Student: An aspartate sits beside a patch of leucines and isoleucines on our target, a DUF1878 domain-containing protein from Paenibacillus. Here are the sequences.

Target: MEDLQNKVDRLEFYIGLLRNIAQSPDEFALLDWVIANHLDEHTYEQLMSILKEANQYLISRKETGDGEVMSVHDLSVQLLEVLERNNIPHPERQTKHVIRSAARLPGFLLFDYYVEQL

Starting minibinder: QSVPDILERLRKRASKAALKGDAEAYRRAIDEGRRGIEENADKLEPHVREFLRGVFDEYDEVARQLAAN

The two are predicted to dock like this:
Amino acid sequence: MEDLQNKVDRLEFYIGLLRNIAQSPDEFALLDWVIANHLDEHTYEQLMSILKEANQYLISRKETGDGEVMSVHDLSVQLLEVLERNNIPHPERQTKHVIRSAARLPGFLLFDYYVEQL
Amino acid sequence: QSVPDILERLRKRASKAALKGDAEAYRRAIDEGRRGIEENADKLEPHVREFLRGVFDEYDEVARQLAAN
């Protein structure tokens, strides 16, 4: 059973996500998925860290004209590990959903590079 | 009042009440938040309304546990 403080923390986290979802539902499909899968803030932060790192390589390559980016395979493997650790059903399919949803986030327009390879 | 503003006010008031252990203030924050969402339900997609219903159900449980202390 989830203790009272953990429940309070998760509800406050979900209210924060729902603020964004209510304002811009199409952009924040990833946050919908987080709530639908009952994920906590720590797990959300793990996913976002991976996504932000991948995005930073894409931004850097666009700005400098060269440089390596994370491959779609490496991105997928890192996300898959988080999903498997959290017992997400159909984690390979859900990894693709996470990538597609991330491409909709503000500041993630370059993620179409990954979406096109799925 | 926009839905994002209603939700932020709920979050702040519920957090403050929970830190103080003030069950009555916690219940009031939840009730006011629920009322505001009900008044603006037509501005929300059906699945968002369902998420909020679930969140409010869990808030009710927290309020009951705080009141029992």
């Amino acid at each position: 059973m989830e203790d009272l403080q953990n429940k309070v923390d998760r509800l406050e986290f979900y209210i924060g996500l729902l603020r964004n979802i209510a304002q811009s539902p199409d952009e924040f499909a990833l946050l919908d998925w987080v709530i639908a899968n009952h994920l906590d803030e720590h797990t959300y932060e793990q996913l976002m860290s991976i996504l932000k790192e991948a995005n930073q390589y894409l931004i850097s390559r666009k700005e400098t004209g060269d440089g390596e980016v994370m491959s779609v395979h490496d991105l997928s493997v890192q996300l898959l590990e988080v999903l498997e650790r959290n017992n997400i059903p159909h984690p390979e399919r859900q990894t693709k959903h996470v990538i597609r949803s991330a491409a909709r986030l503000p500041g993630f327009l370059l993620f179409d590079y990954y979406v096109e390879q799925l | 009042q926009s839905v994002p503003d209603i939700l932020e006010r709920l979050r702040k008031r519920a957090s403050k009440a929970a830190l103080k252990g003030d069950a009555e203030a916690y219940r009031r924050a939840i009730d006011e938040g629920r009322r505001g969402i009900e008044e603006n339900a037509d501005k929300l997609e059906p699945h968002v309304r369902e998420f909020l219903r679930g969140v409010f159900d869990e808030y009710d449980e927290v309020a009951r546990q705080l009141a029992a202390n």

Tutor: That is the target's Asp32. The binder lays its first and third helices against this mostly helical site. All structures and binding outcomes here are computed, not measured.

Student: Binder Glu8 forms a salt bridge with target Arg19. Is binding better or worse with aspartate in its place?

Tutor: Most likely neither. The shorter side chain keeps the charge and the bridge. The starting design remains the incumbent, our best so far.

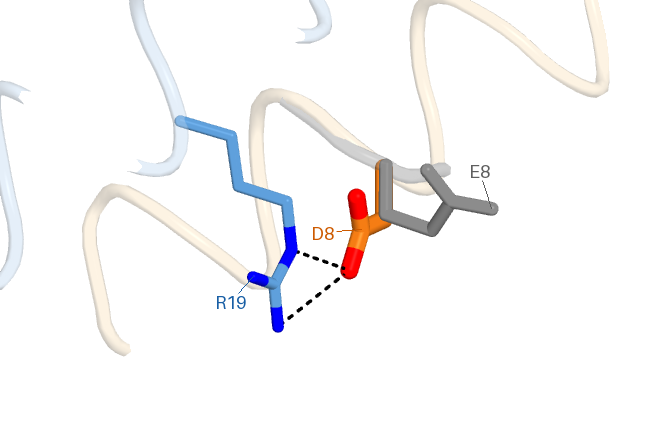
Aspartate in place of Glu8 near target Arg19, with the old side chain gray, the new one orange and the target blue. Here and below, any dashes link polar atoms that lie close in one sampled model; the text follows the consensus of the predictions, so the two can differ.

Student: Take that aspartate again, plus alanine in place of Glu45, which touches target Pro25 near Asp26, and arginine in place of Glu61, which grazes target Lys7. Is binding diminished?

Tutor: Yes, greatly, with no reliable pose predicted. The aspartate is harmless alone, so suspicion falls on the other mutations or the combination.

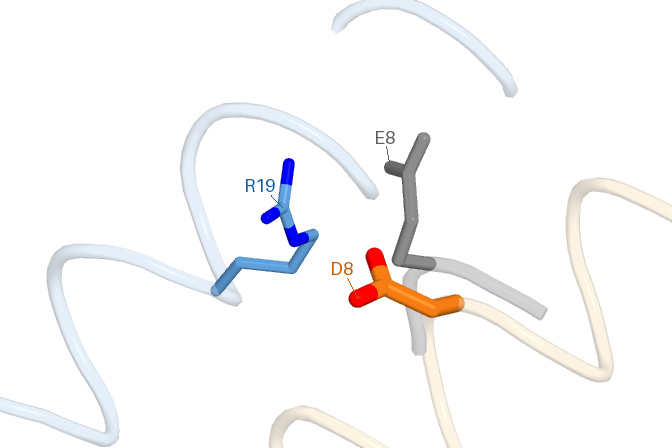
Aspartate in place of Glu8, with target Arg19.

Student: Binder His47 hydrogen-bonds to target Asp32, Phe51 contacts target Leu18, Asp32, Ile35 and Ala36, and Tyr59 touches target Leu11 and Ile15. Do glutamine, tryptophan and isoleucine, respectively, give better affinity?

Tutor: No, far poorer predicted affinity, and no convincing placement. Tryptophan may crowd its spot, but three contacts change at once.

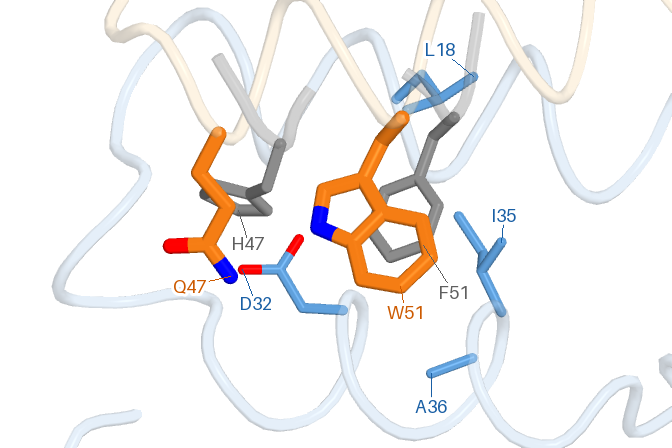
Tryptophan in place of Phe51 and glutamine in place of His47, with target Leu18, Asp32, Ile35 and Ala36.

Student: Binder Leu7 nestles against target Ile15, Leu18 and Arg19, while Leu66 brushes target Leu4. Do serine in place of Leu7 and glycine in place of Leu66 cost anything?

Tutor: Yes, much of the predicted binding, and the pose becomes uncertain. Serine probably leaves a hydrophobic space unfilled, and glycine may loosen the helix.

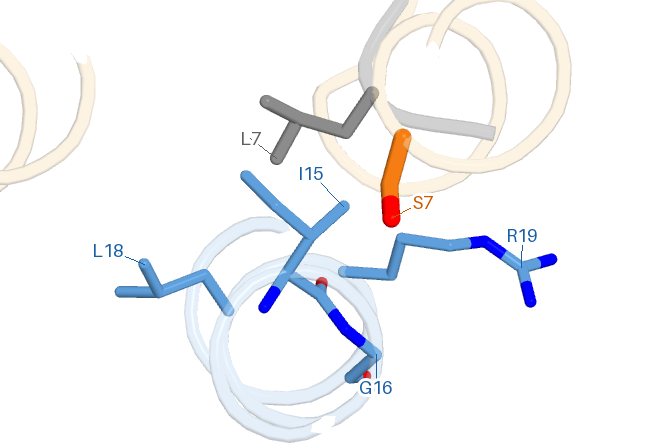
Serine in place of Leu7, overlaid on the earlier pose, with target Ile15, Gly16, Leu18 and Arg19.

Student: Which direction does binding move with aspartate alone in place of Phe51, the ring against target Leu18, Asp32, Ile35 and Ala36?

Tutor: Upward, in the prediction, making this the incumbent. Asp51 keeps only the packing against target Ile35 and sits near the like-charged Asp32, so the contacts don't explain the gain. Perhaps this edge of the site suits a polar group better than a ring.

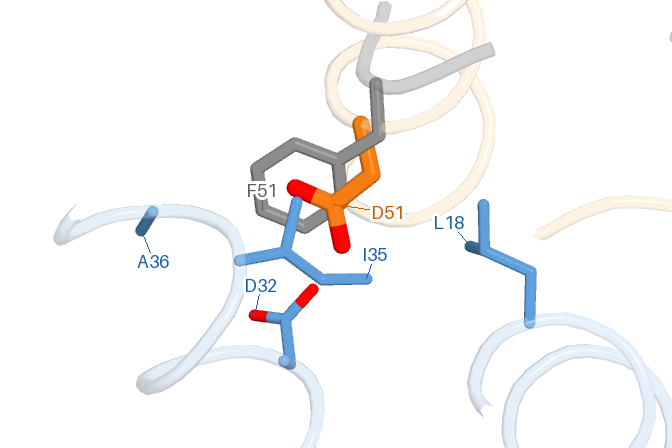
Aspartate in place of Phe51, with target Leu18, Asp32, Ile35 and Ala36.

Student: Binder Pro4 touches target Gln23, and Arg11 lies against target Glu12 and Ile15. Should I worry about valine in place of Pro4 with phenylalanine in place of Arg11?

Tutor: Yes, binding is predicted to worsen sharply, with no dependable pose. Phenylalanine may be a poor neighbor for the target's glutamate, though losing proline could matter too.

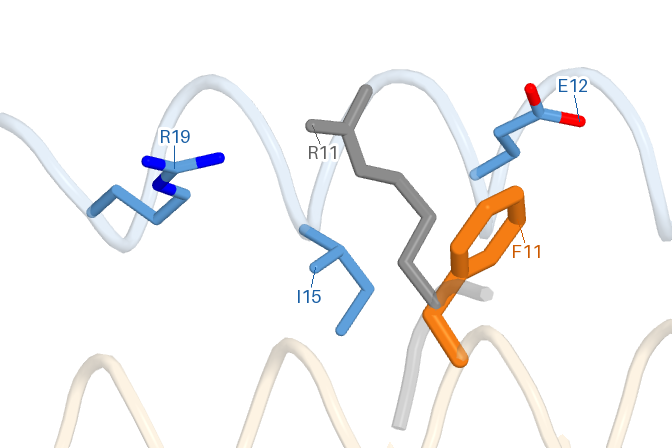
Phenylalanine in place of Arg11, with target Glu12, Ile15 and Arg19.

Student: Next come isoleucine in place of Leu7, lysine in place of Glu8 and glutamine in place of Tyr59. The originals cover target Leu11, Ile15, Leu18 and Arg19. Better or worse?

Tutor: Much worse, most likely. Ile7 keeps leucine's partners, but Lys8 puts a positive charge beside target Arg19, and Gln59 loses target Ile15. Repulsion and thinner packing could both contribute.

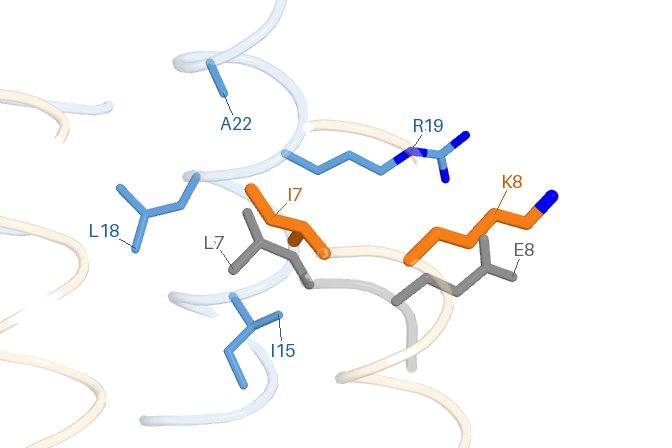
Isoleucine in place of Leu7 and lysine in place of Glu8, with target Ile15, Leu18, Arg19 and Ala22.

Student: In the incumbent, Asp51 touches target Ile35, Val55 touches target Tyr14, and Glu61 pairs with target Lys7. Is binding diminished with glutamate at 51 and alanines at 55 and 61?

Tutor: Yes, heavily, by prediction. Glu51 reaches target Leu18, but Ala55 only skims the surface and Ala61 has no lasting contact. Binder Glu58 also loses its bridge to target Arg10. The alanines plausibly remove too much packing and charge pairing.

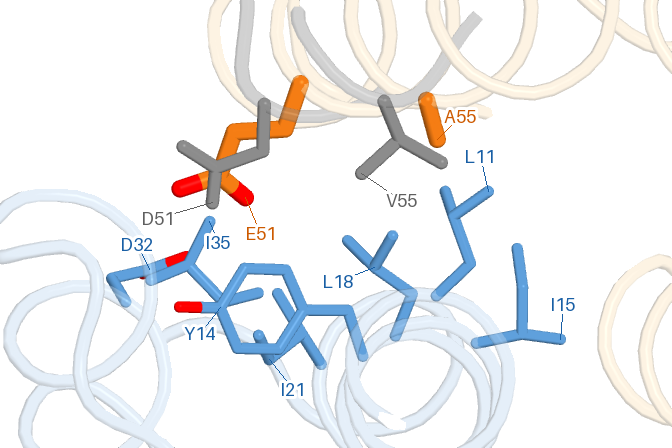
Glutamate in place of Asp51 and alanine in place of Val55, with target residues including Tyr14, Leu18, Asp32 and Ile35.

Student: Binder Leu44 grazes target Ala22, while Glu58 bridges to target Arg10 and touches Leu11. Do methionine in place of Leu44 and tyrosine in place of Glu58 beat the incumbent's affinity?

Tutor: No, predicted affinity is far poorer, and the placement is doubtful. Tyrosine cannot form that salt bridge, a possible cause that I can't separate from the methionine.

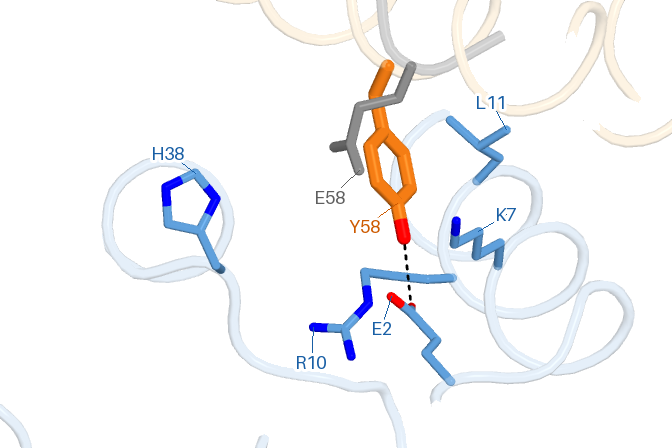
Tyrosine in place of Glu58, with target residues including Lys7, Arg10 and Leu11.

Student: Is there a cost to leucine in place of Tyr59, which rests on target Leu11 and Ile15, with glutamate in place of Ala63, which has no regular target contact?

Tutor: No, it gains predicted binding and becomes the incumbent. Leu59 touches only target Leu11, and Glu63 stays clear of the target. Shedding a hydroxyl near hydrophobic residues may help, or glutamate may favor the binder's fold; the contacts don't settle it.

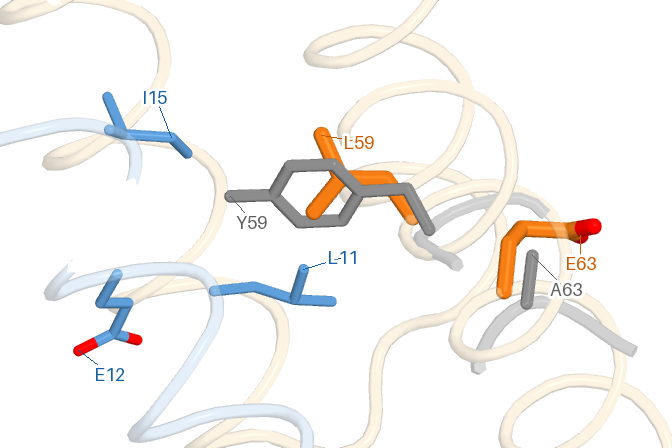
Leucine in place of Tyr59 and glutamate in place of Ala63, with target Leu11, Glu12 and Ile15.

Student: Binder Asp51 lies near target Asp32, Glu61 grazes target Lys7, and Gln65 touches target Leu4. Which way does binding move with glutamate, arginine and asparagine, respectively?

Tutor: Nowhere; the prediction stays flat. Glu51 picks up target Leu18, and Asn65 keeps target Leu4. Arg61 sits near the like-charged target Lys7, but binder Glu58 now pairs with that lysine, perhaps compensating.

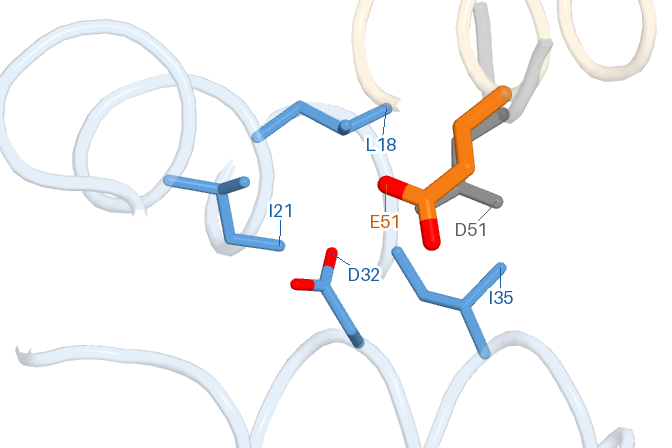
Glutamate in place of Asp51, with target Leu18, Ile21, Asp32 and Ile35.

Student: Might tyrosines in place of Glu8 and Val48 wreck binding? The glutamate bridges to target Arg19, and the valine touches target Ile21 and Ala22.

Tutor: Binding is predicted to worsen. Tyr48 adds packing and a backbone hydrogen bond to target Leu18, but the Arg19 bridge goes, as do binder Glu45's contact with target Pro25 and binder His47's bond to target Asp32. The larger ring may displace its neighbors.

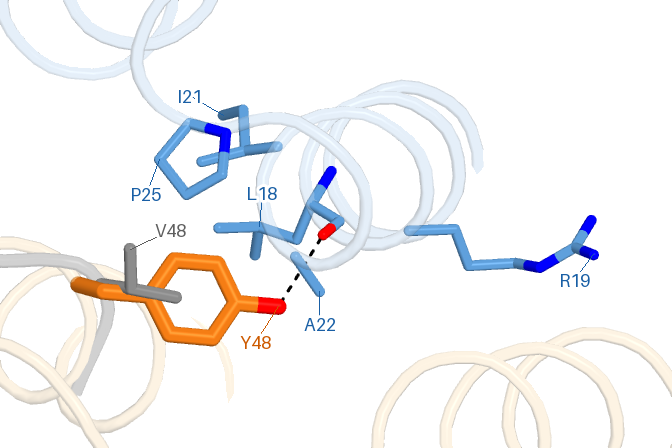
Tyrosine in place of Val48, with target Leu18, Arg19, Ile21, Ala22 and Pro25.

Student: And with just glutamine in place of Glu8, the partner of target Arg19, is binding better or worse?

Tutor: Most likely neither. Gln8 hydrogen-bonds to the arginine and still lies against it, so a neutral polar partner seems sufficient. We keep glutamate.

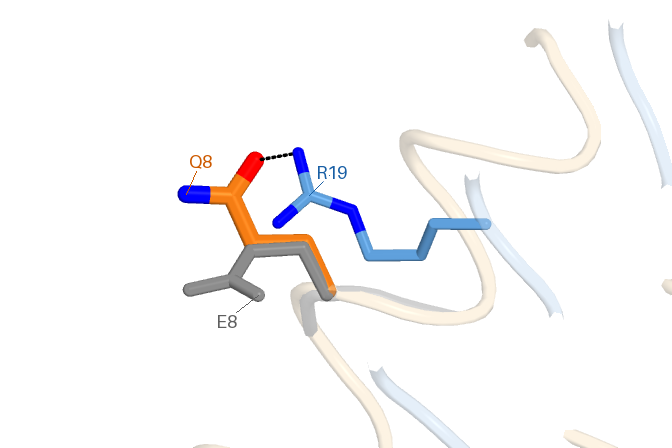
Glutamine in place of Glu8, with target Arg19.

Student: Binder Asp51 is near target Asp32, Asp57 has no stable target contact, and Leu59 touches target Leu11. Is binding diminished with arginine, glutamine and phenylalanine, respectively?

Tutor: No, it is predicted to be enhanced, and all three carry forward. Arg51 forms a salt bridge with target Asp32 and lies along Ile35 and Ala36. Phe59 reaches both target Leu11 and Ile15, while Gln57 stays out of contact. Turning repulsion into attraction is an appealing explanation, though this variant doesn't isolate it.

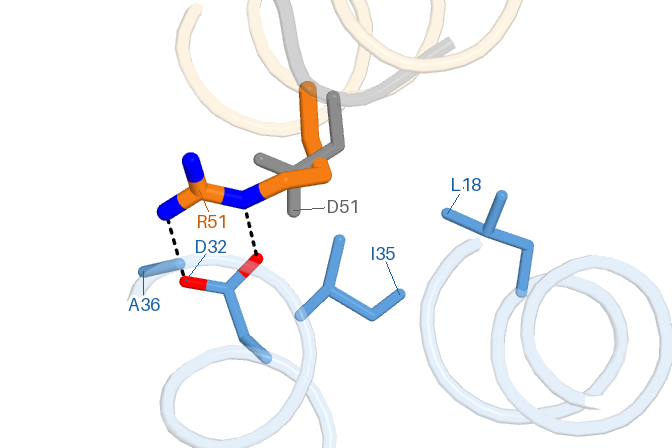
Arginine in place of Asp51, with target Leu18, Asp32, Ile35 and Ala36.

Student: Does leucine in place of Phe59, which covers target Leu11 and Ile15, improve affinity when joined by glycine in place of Lys20, which is off the interface?

Tutor: No, predicted affinity is about equal, so the incumbent stays. Leu59 reaches both partners here, and Gly20 makes no steady contact. Position 59 apparently needs no aromatic ring.

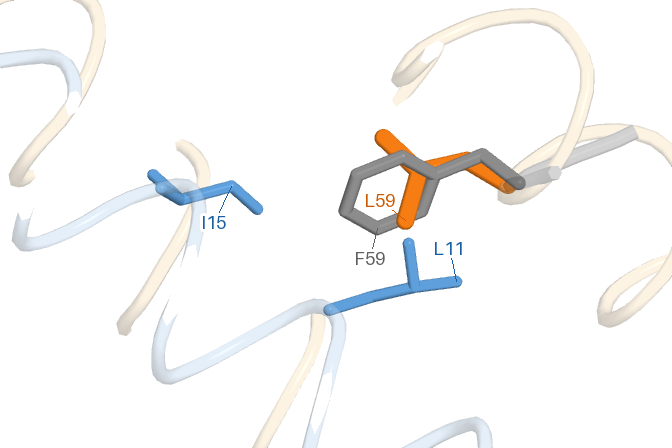
Leucine in place of Phe59, with target Leu11 and Ile15.

Student: Binder Leu44 now rests on target Ala22, and Glu61 bridges to target Lys7. Do tryptophan in place of Leu44 and aspartate in place of Glu61 cost anything?

Tutor: Yes, a great deal of predicted binding. Trp44 still touches target Ala22, but binder Val48 loses that contact, and Asp61 scarcely reaches the lysine. Crowding may matter more than the lost bridge, since an earlier variant tolerates arginine at 61.

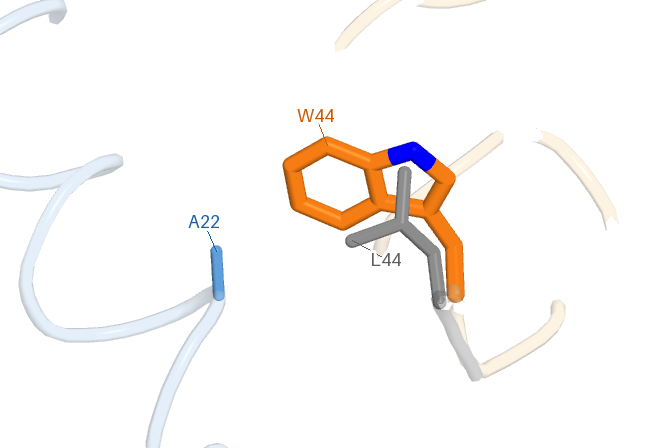
Tryptophan in place of Leu44, with target Ala22.

Student: Binder Glu8 and Glu58 pair with target Arg19 and Arg10, and Leu10 touches target Ile15. Where does binding go with tyrosine in place of Glu8, arginine in place of Leu10 and phenylalanine in place of Glu58?

Tutor: Steeply downward in the prediction, with no trustworthy pose. Removing two salt-bridge partners while putting a charge in a hydrophobic spot could explain it.

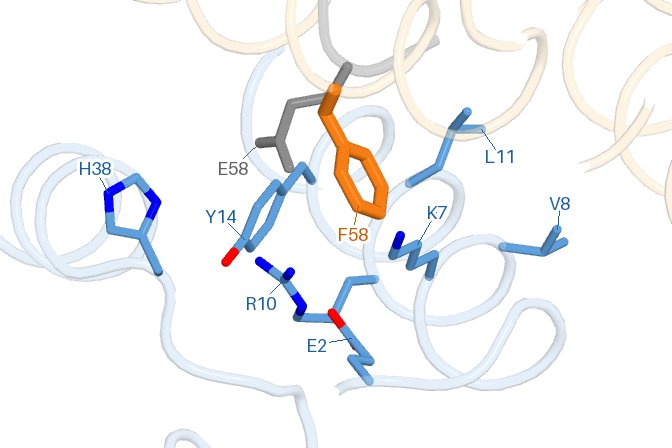
Phenylalanine in place of Glu58, with target residues including Lys7, Arg10, Leu11 and Tyr14.

Student: Should I worry about phenylalanine alone in place of Arg51, which bridges to target Asp32 and touches Ile35 and Ala36?

Tutor: Yes, binding is predicted to worsen greatly. The ring contacts target Leu18, Asp32, Ile35 and Ala36, but the bridge is gone, and binder Pro4, Leu10 and Leu44 lose their contacts. Both aspartate and arginine outdo phenylalanine in direct swaps, suggesting that polarity matters here beyond charge pairing.

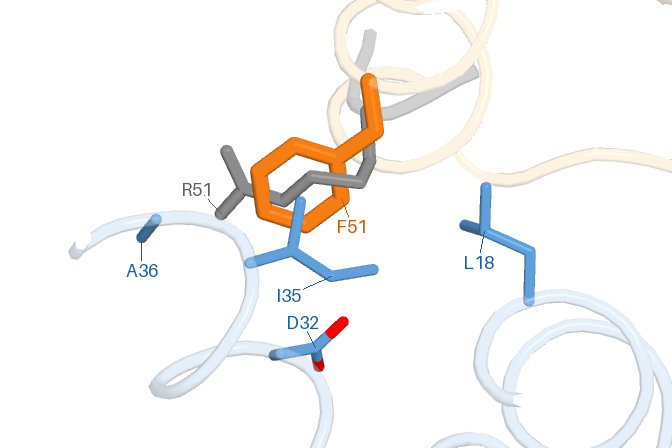
Phenylalanine in place of Arg51, with target Leu18, Asp32, Ile35 and Ala36.

Student: Which design is best overall?

Tutor: The incumbent, with arginine in place of Phe51, glutamine in place of Asp57, phenylalanine in place of Tyr59 and glutamate in place of Ala63. It is predicted to bind far better than the start, with a confidently modelled interface.

Final binder: QSVPDILERLRKRASKAALKGDAEAYRRAIDEGRRGIEENADKLEPHVRERLRGVFQEFDEVERQLAAN

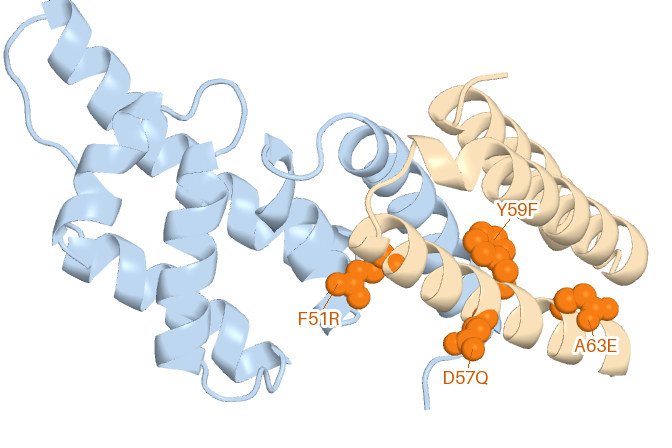
The final complex, with the target pale blue, the binder pale orange and side chains that differ from the start as orange spheres.

Student: So what does this target want?

Tutor: The predictions favor a hydrophobic center with polar edges. Binder Leu7, Leu10, Leu52, Val55 and Phe59 cover target Leu11, Ile15 and Leu18, with leucine also serving at 59. Modestly sized Leu44 and Val48 fit by target Ala22.

At the edges, the clearest preference is a charged side chain over phenylalanine at 51, where the best design's arginine meets target Asp32. The predictions also favor glutamate, aspartate or glutamine at 8 for target Arg19, and keeping Glu58 for target Arg10 and Arg11 beside target Glu12. Position 61 looks more flexible.

They disfavor aromatics at 8, 11, 44, 48 and 58, lysine at 8, and small or polar replacements in the center, although those warnings rest on combined mutations whose separate effects remain uncertain.